The target is the polyhydroxyalkanoic acid system protein from Gammaproteobacteria.

Target sequence: MSSLCIKRQHTMAPDKLKSEVEALADKLVDKFGGSYQWEGDKIRYAYSGGVKASVACTPKDVQVDVELGMMMSMLKGKIKSEVEGYLDKHIT

Starting antibody Fv, with each chain numbered sequentially: VH: EVKLVESGGGLGQPGGSLRLSCATSGFPSNDYSLNWARQPPGKALEWLGFIRSPAGFYTTEYSASVKGRFTISRDNSQGILYLQMNTLRAEDSATYYCARQYRRRLDYWGQGTSVTVSS VL: DVLMTQTPLSLPVSLGDQASISCRFSQSLLDSNGNTSREWYLQKSGQSPKLLIYKVSNRASGVPDRFSGSGSGTDFTLKISRVEAEDLGVYYCFQQLGNRYTFGGGTKLEIK

In silico complex, binder last:
């Protein structure tokens, strides 16, 4: 089991932030399948093959938490890079 | 520039086989699910299936219309997507397109390759 | 199974007209899961399809603001406020439900 926690500050309007966060969840669905749901200001993503993620939106920051099963842990570095790259590009 | 180029279309015989190719360039195709769709002459677009990236373990999904007859595969070293069409039928006559999946939609499409199955 | 119906099949217009295209489902996608997505594609004569609208109402890059998408539940609409010659072609609604994609039957936007 491996985990990641990535946090970024932002000055974005709530609707714009949620739109960018949903785009990240869509990329996870493209990559692995699975599904996601909004729970208030948080997305929860799950893929039964060993990926769970949540993205929490607050007025000041966004936090991505990822849990990887043993089979997926070899992808940790790649997932970290993609999440960080996305956030750095789209979260202002 | 993102490009997808289909090839391998032509005349097929009922009950026969054809293999289509889709060459990708201008993007890291190994990071993307890749799709096939078709359009019979004068008819609507039909989605056929996709294959996931290596990170998705090359898993595939198919439409009911082709499942069991068509197989999607990919060559990641060459960036080529394939469609193996077996047990061809007259209704498989169509223009075949490959498309890149990005954020759960098909954002770039090839120009298509034509398949005609004589009756 | 969720049935998808696109109407009309043919929509003759004059340049400058408003146009409205409907896509309807037998069940609300809000009840299905969080994996549902609603897109519109335009295929011009002799060309491959191009993404026009994604996630109900978002215009793809380079799409003019005369195009708008809306809807919820079982009913979704694409509107063109003032049809131009470059807008002619066949419009398809498109969805992802679970791991499968489906195109609507198409609407041909053509000159009267």
């Amino acid at each position: 089991m491996s985990s990641l926690c990535i946090k970024r500050q932002h000055t974005m309007a709530p609707d714009k932030l949620k739109s960018e966060v949903e785009a990240l969840a869509d990329k996870l669905v493209d990559k692995f399948g699975g599904s996601y749901q909004w729970e208030g200001d948080k997305i929860r993503y799950a893929y039964s093959g060993g990926v769970k993620a949540s993205v929490a939106c607050t007025p000041k920051d966004v936090q991505v938490d990822v849990e990887l099963g043993m089979m997926m842990s070899m992808l940790k570095g790649k997932i970290k890079s993609e999440v960080e790259g996305y956030l750095d590009k789209h979260i202002t | 520039e993102v490009k997808l180029v289909e090839s391998g279309g032509g005349l097929g015989q009922p009950g026969g086989s054809l293999r289509l190719s889709c060459a990708t360039s201008g993007f890291p195709s190994n990071d993307y699910s890749l799709n096939w769709a078709r359009q019979p002459p004068g008819k609507a677009l039909e989605w056929l299936g996709f294959i996931r990236s290596p990170a998705g373990f090359y898993t595939t999904e198919y439409s009911a219309s082709v499942k069991g007859r068509f197989t999607i595969s990919r060559d990641n070293s060459q960036g080529i997507l394939y469609l193996q069409m077996n047990t061809l039928r007259a209704e498989d006559s169509a223009t075949y397109y490959c498309a890149r999946q990005y954020r759960r939609r098909l954002d770039y499409w090839g120009q298509g390759t034509s398949v005609t199955v004589s009756s | 199974d969720v049935l998808m119906t696109q109407t009309p099949l043919s929509l003759p217009v004059s340049l400058g007209d408003q146009a409205s295209i409907s896509c309807r489902f037998s069940q609300s996608l809000l009840d299905s899961n969080g994996n549902t997505s609603r897109e519109w594609y335009l295929q011009k004569s002799g060309q491959s399809p191009k993404l026009l609208i994604y996630k109900v109402s978002n215009r793809a890059s380079g799409v003019p603001d005369r195009f708008s998408g809306s809807g919820s539940g079982t009913d979704f609409t694409l509107k063109i406020s003032r049809v131009e010659a470059e807008d002619l072609g066949v419009y398809y609604c498109f969805q992802q439900l679970g791991n499968r994609y489906t195109f609507g039957g198409g609407t041909k936007l053509e000159i009267k």

All structures and binding outcomes described here were computed, and none was measured.

## Heavy-chain 28 and 29, light-chain 100

The first mutant combined heavy-chain Pro28 to Thr and Ser29 to Asp, in CDR-H1, with light-chain Arg100 to Ile, in CDR-L3. None of the original residues had a lasting contact with the target.

Predicted affinity was lower, so the starting design was kept. The new residues also stayed clear of the target. Elsewhere, heavy-chain Gly56 gained a backbone hydrogen bond to target Lys31, while light-chain Asn35 lost one to target Gly34. Any effect was probably indirect, and the contacts offered no clear explanation.

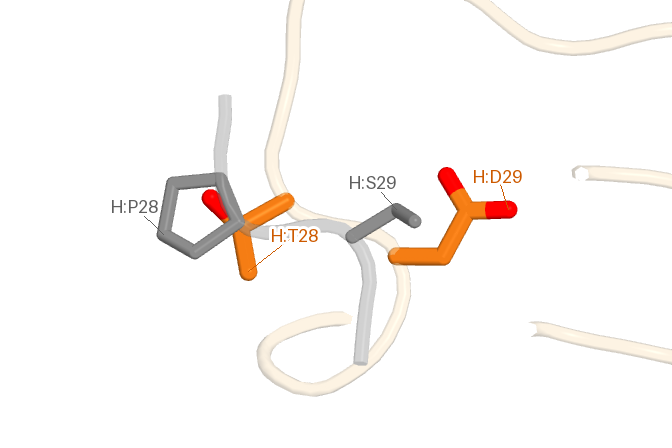
Heavy-chain Pro28 to Thr and Ser29 to Asp, with old side chains gray and new ones orange; target residues, blue in other close-ups, are too distant to draw. Here and below, any dashes link polar atoms that lie close in one sampled model; the description keeps to bonds found in a majority of the models.

## Heavy-chain 31 and 56, light-chain 34

Heavy-chain Asp31 to Asn and Gly56 to Tyr were paired with light-chain Gly34 to Ala. Asp31 had formed a salt bridge with target Lys78, near the like charge of Glu82. The heavy-chain glycine had grazed target Lys31, and the light-chain glycine target Tyr36.

This mutant ranked far lower. Tyr56 lay against target Lys31, Phe32 and Leu75 and hydrogen-bonded to Glu82, but Asn31 lost touch with the target, and Ala34 added nothing. The missing salt bridge or crowding in CDR-H2 may have outweighed the new contacts.

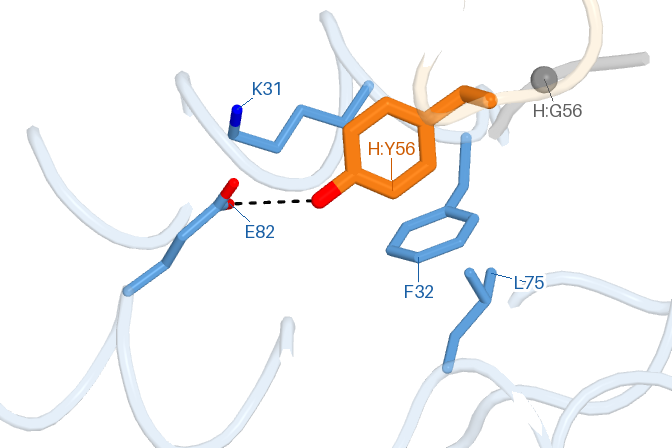
Heavy-chain Gly56 to Tyr, with target Lys31, Phe32, Leu75 and Glu82.

## Heavy-chain 103

The next replacement was heavy-chain Arg103 to Lys, in CDR-H3. The arginine had rested against Ala23 and Lys27 of a target helix, with its backbone hydrogen-bonded to Asp30.

Predicted affinity decreased sharply, and the antibody could not be placed reliably on the target. Lysine concentrates the charge that arginine spreads over a flat group, which may have been less acceptable beside target Lys27.

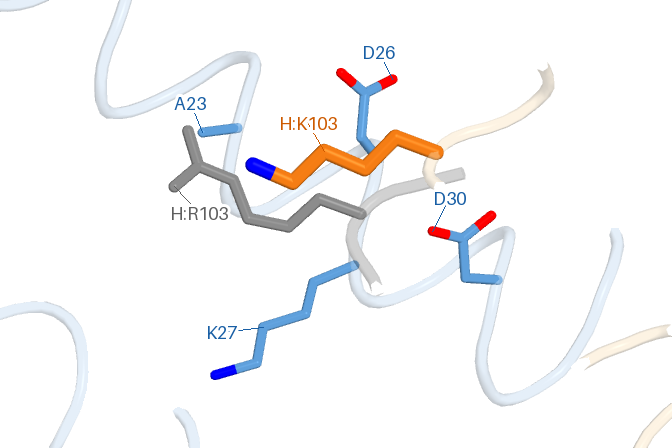
Heavy-chain Arg103 to Lys, with target Ala23, Asp26, Lys27 and Asp30.

## Heavy-chain 34, 55 and 57

This mutant carried heavy-chain Leu34 to Phe, Ala55 to Met and Phe57 to Gly. Leu34 had made no persistent target contact. In CDR-H2, Ala55 had touched target Lys31, and Phe57 target Met72.

Predicted affinity was higher, and all three replacements were carried forward. Met55 reached target Lys31, Phe32, Lys78, Ile79 and Glu82, while Phe34 and Gly57 stayed out of contact. A flexible, nonpolar methionine plausibly fitted among these hydrophobic groups and the carbon stems of the charged residues, although its share of the gain was not isolated.

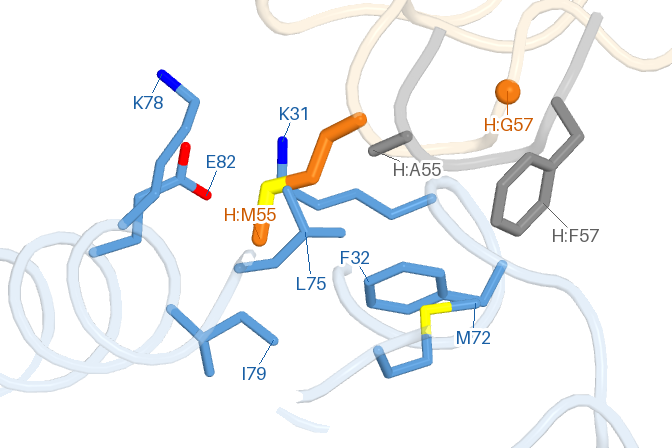
Heavy-chain Ala55 to Met and Phe57 to Gly, with target Lys31, Phe32, Met72, Leu75, Lys78, Ile79 and Glu82.

## Heavy-chain 55

Heavy-chain Met55 to His altered the side chain that spanned target Lys31, Phe32, Lys78, Ile79 and Glu82.

The replacement was predicted to be very damaging, and methionine stayed. Of those contacts, His55 kept only Phe32. Its rigid, polar ring apparently could not follow the surface as methionine had, and a new backbone hydrogen bond from heavy-chain Gly56 to target Lys31 did not compensate.

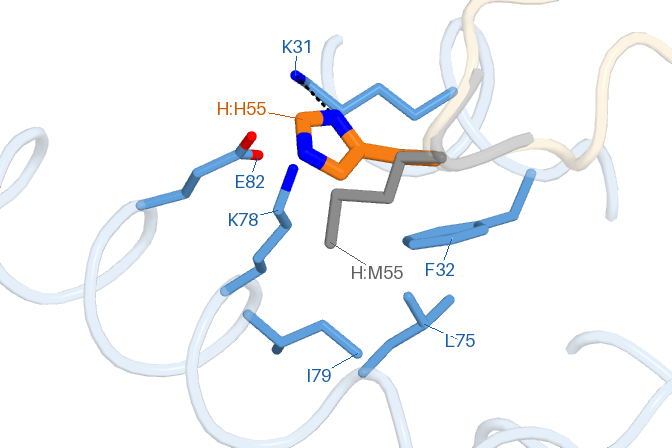
Heavy-chain Met55 to His, with target Lys31, Phe32, Leu75, Lys78, Ile79 and Glu82.

## Heavy-chain 31, 52 and 53

Heavy-chain Asp31 to Lys, Arg52 to Phe and Ser53 to Asp were made together. In the best design so far, Asp31 had a backbone hydrogen bond to target Lys31 and sat near Glu82. Arg52 leaned on target Phe32, and Ser53 brushed target Lys31.

Predicted affinity was much lower, and no dependable binding geometry emerged. Each replacement changed a charge near the same end of the target helix, so none could be blamed individually.

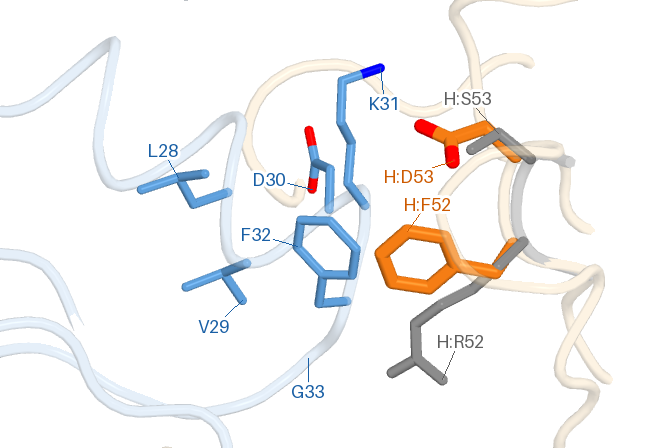
Heavy-chain Arg52 to Phe and Ser53 to Asp, overlaid on the earlier design's pose, with target Leu28, Val29, Asp30, Lys31, Phe32 and Gly33.

## Heavy-chain 103 in a new background

Heavy-chain Arg103 to Lys was next made in the design containing Met55. Here the arginine touched target Ala23 and kept its backbone hydrogen bond to Asp30.

The mutant ranked far below the best design so far, again with an uncertain placement. The same result in two backgrounds suggested that positive charge alone was not what this position needed.

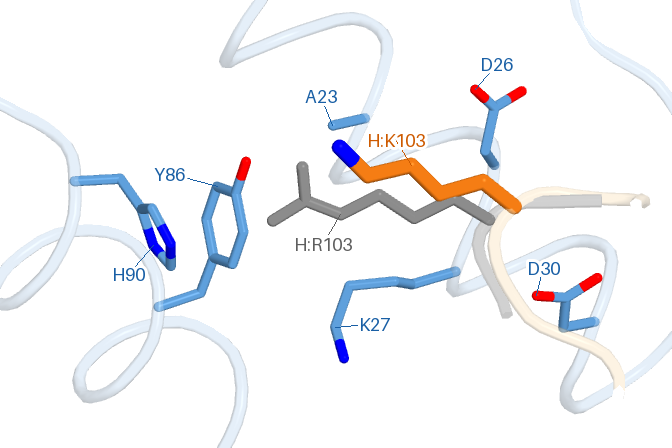
Heavy-chain Arg103 to Lys, overlaid on the earlier design's pose, with target Ala23, Asp26, Lys27, Asp30, Tyr86 and His90.

## Heavy-chain 52 and 56

Heavy-chain Arg52 to His accompanied Gly56 to Asn. Arg52 had lain against target Phe32, and Gly56 had skimmed target Lys31 and Phe32.

The pair was predicted to be very harmful, leaving no trustworthy model of the complex. Histidine may have lacked the reach and charge with which arginine can engage an aromatic ring, or asparagine may have crowded the loop.

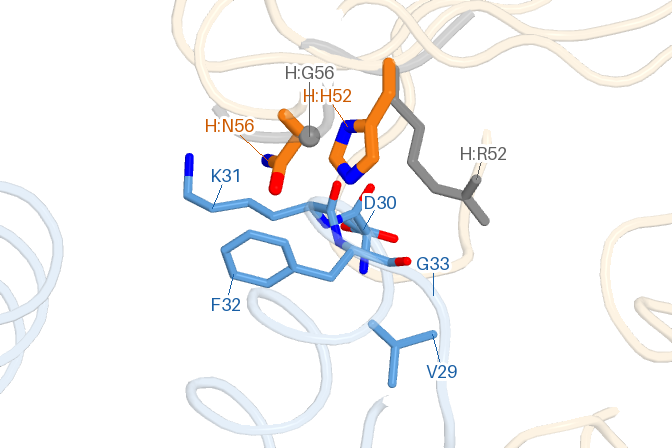
Heavy-chain Arg52 to His and Gly56 to Asn, overlaid on the earlier design's pose, with target Val29, Asp30, Lys31, Phe32 and Gly33.

## A further replacement at heavy-chain 103

Heavy-chain Arg103 to Leu exchanged the side chain that touched target Ala23, at the position whose backbone bonded to Asp30.

Predicted affinity increased, and this became the best design so far. Leu103 kept the backbone bond and nestled against target Ala23, Asp26 and Lys27. The site probably favored nonpolar packing along the helix, with no charge to repel Lys27. That reading also fitted the poor predictions for lysine.

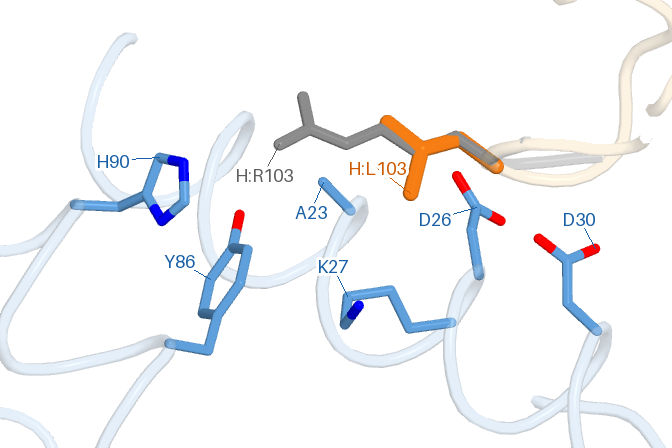
Heavy-chain Arg103 to Leu, with target Ala23, Asp26, Lys27, Asp30, Tyr86 and His90.

## Heavy-chain 52 and 104

This mutant joined heavy-chain Arg52 to Lys with Arg104 to Ile. Arg52 had contacted target Phe32. Arg104 had lain across target Asp26 and Val29, with a backbone hydrogen bond to Asp30.

Predicted affinity fell steeply, and the antibody's position became uncertain. Isoleucine removed a positive charge beside acidic target residues, and lysine lacked arginine's flat end group. Either could have been responsible.

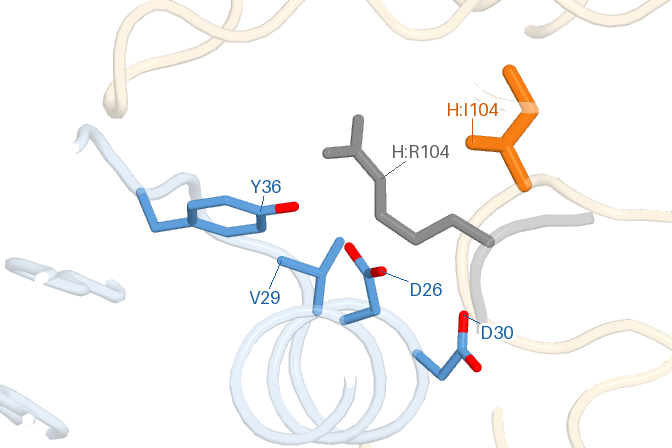
Heavy-chain Arg104 to Ile, overlaid on the earlier design's pose, with target Asp26, Val29, Asp30 and Tyr36.

## Heavy-chain 33 and 53

Heavy-chain Ser33 to Pro was combined with Ser53 to Pro. Ser33 had hydrogen-bonded to the backbone of target Asp30, and Ser53 had lightly touched target Lys31.

The pair was predicted to be advantageous, and both prolines were retained. Pro33 gave up the hydrogen bond and sat against target Asp30, while Pro53 pressed against Lys31. Heavy-chain Met55 also traded target Ile79 for Leu75. The rings may have improved the fit and stiffened their loops, but neither was tested alone.

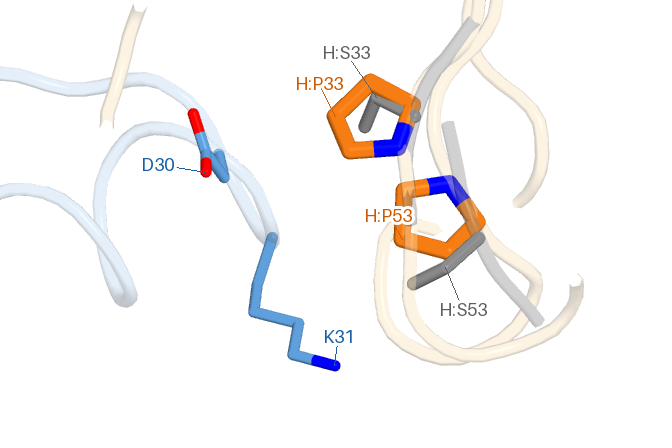
Heavy-chain Ser33 to Pro and Ser53 to Pro, with target Asp30 and Lys31.

## Heavy-chain 31, 52 and 105

The replacements here were heavy-chain Asp31 to Tyr, Arg52 to Asn and Arg105 to Lys. Asp31 had a backbone hydrogen bond to target Lys31, Arg52 met target Phe32, and Arg105 only just reached target Asp26.

The mutant ranked much lower and yielded no reliable complex. Every mutant lacking Arg52 had behaved this way, which suggested that the arginine mattered, though other replacements were always present.

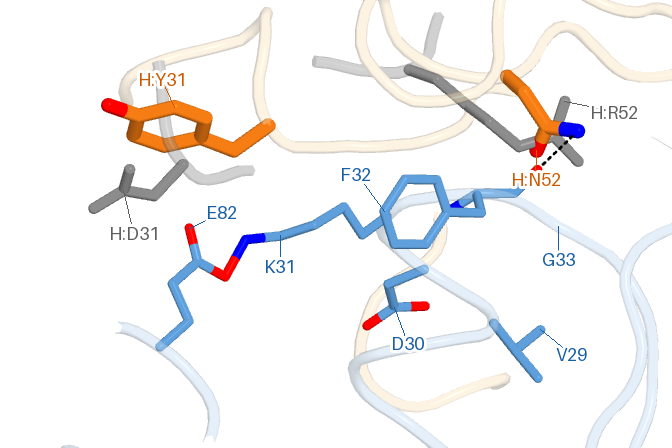
Heavy-chain Arg52 to Asn and Asp31 to Tyr, with target Val29, Asp30, Lys31, Phe32, Gly33 and Glu82.

## Heavy-chain 56

Heavy-chain Gly56 to Leu added a side chain where CDR-H2 had only grazed target Lys31 and Phe32.

Predicted affinity decreased, so glycine was kept. Leu56 did reach target Phe32, Tyr47 and Met72, and the contacts therefore did not explain the loss. The loop may have needed a backbone shape that glycine adopts most easily, which would also fit the mutants containing tyrosine or asparagine here.

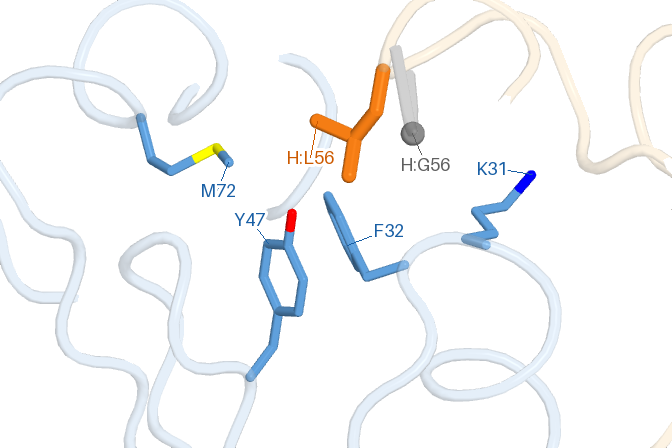
Heavy-chain Gly56 to Leu, with target Lys31, Phe32, Tyr47 and Met72.

## Heavy-chain 53 and 101

Heavy-chain Pro53 to Lys was paired with Gln101 to Lys. Pro53 had rested against target Lys31, and Gln101 had hydrogen-bonded to target Asp30.

Together they were predicted to be severely damaging, and no convincing binding arrangement was found. Lys53 may have repelled target Lys31, or Lys101 may have been too long to replace the glutamine's bond despite its complementary charge.

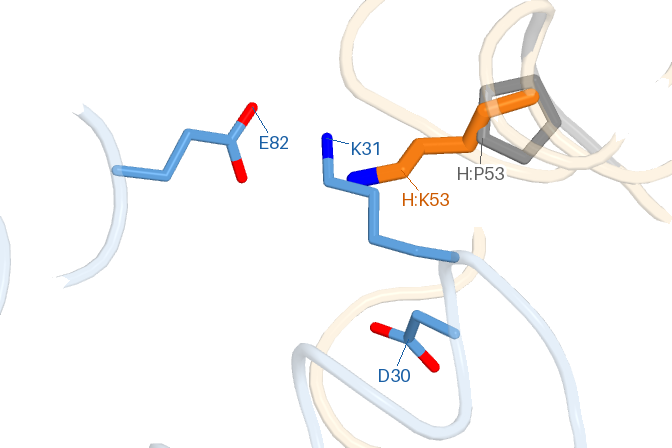
Heavy-chain Pro53 to Lys, overlaid on the earlier design's pose, with target Asp30, Lys31 and Glu82.

## Heavy-chain 102 and 103

This mutant carried heavy-chain Tyr102 to Asp and Leu103 to Val. Tyr102 had brushed target Asp30. Leu103 had covered target Ala23, Asp26 and Lys27, with its backbone bonded to Asp30.

The pair was predicted to be tolerated, ranking about level with the best design so far, and was not adopted. Val103 preserved the leucine's contacts. Asp102 formed a salt bridge with target Lys27 but lay near the like charge of Asp30, so attraction and repulsion may have canceled.

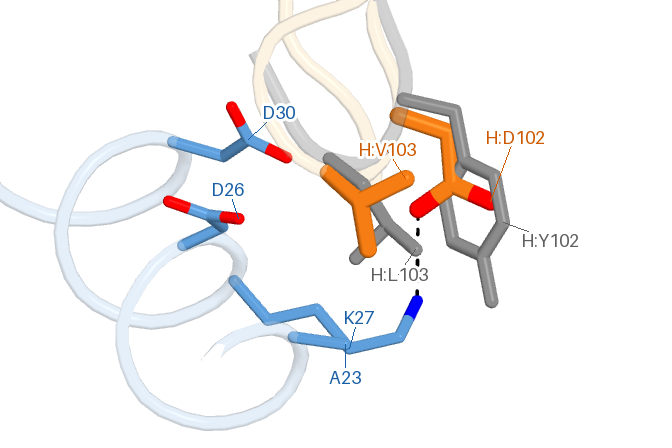
Heavy-chain Leu103 to Val and Tyr102 to Asp, with target Ala23, Asp26, Lys27 and Asp30.

## Heavy-chain 104

Heavy-chain Arg104 to Tyr changed a residue that lay across target Asp26 and Val29, formed a salt bridge with Asp26 and bonded to Asp30 through its backbone.

Predicted affinity was far lower, and arginine stayed. Tyr104 kept the packing and the backbone bond but lost the salt bridge, and heavy-chain Met55 slipped away from target Leu75. The charge was probably important, consistent with the earlier mutant containing isoleucine here.

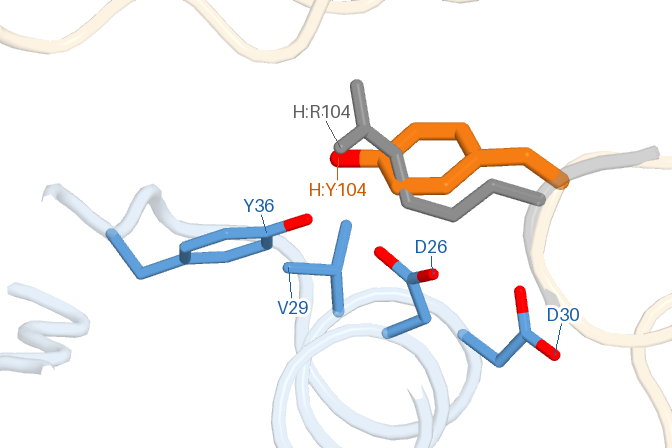
Heavy-chain Arg104 to Tyr, with target Asp26, Val29, Asp30 and Tyr36.

## What the predictions favored

The best design overall carried heavy-chain Ser33 to Pro, Leu34 to Phe, Ser53 to Pro, Ala55 to Met, Phe57 to Gly and Arg103 to Leu. Its predicted affinity was far higher than that of the starting design, and its interface was modeled with confidence.

Final sequence: VH: EVKLVESGGGLGQPGGSLRLSCATSGFPSNDYPFNWARQPPGKALEWLGFIRPPMGGYTTEYSASVKGRFTISRDNSQGILYLQMNTLRAEDSATYYCARQYLRRLDYWGQGTSVTVSS VL: DVLMTQTPLSLPVSLGDQASISCRFSQSLLDSNGNTSREWYLQKSGQSPKLLIYKVSNRASGVPDRFSGSGSGTDFTLKISRVEAEDLGVYYCFQQLGNRYTFGGGTKLEIK

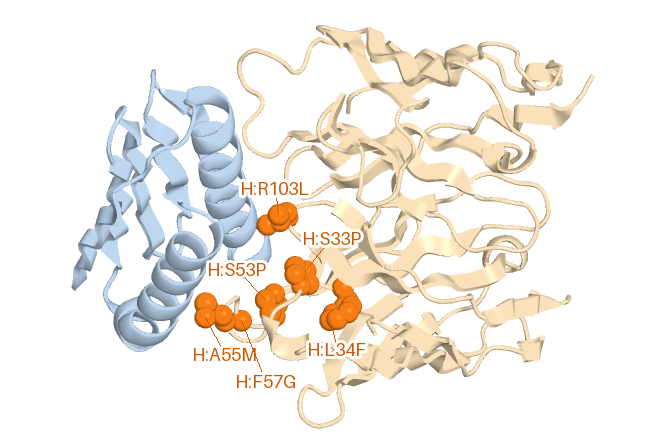
The whole final complex, with the target pale blue, the antibody pale orange and side chains that differ from the start as orange spheres.

The predictions favored a binder that met the acidic side of the target helix running from Glu22 to Phe32 with positive charges and hydrogen bonds. Heavy-chain Arg104 paired with target Asp26, while heavy-chain Gln101 and the backbones of positions 103 and 104 held target Asp30. Light-chain Lys55, which was never varied, paired with target Glu22 and Asp26 and hydrogen-bonded to Tyr36.

Nonpolar side chains were favored alongside these bonds: leucine, or possibly valine, at heavy-chain 103 against target Ala23 and Lys27, and flexible methionine at heavy-chain 55 against target Lys31, Phe32, Leu75 and Lys78. Prolines at heavy-chain 33 and 53 were favored as a pair, beside target Asp30 and Lys31.

The predictions argued against heavy-chain lysine at 103, histidine at 55, loss of the charge at 104 and a side chain at 56, even one that added contacts. Less directly, they also argued against replacing heavy-chain Arg52, which lay against target Phe32.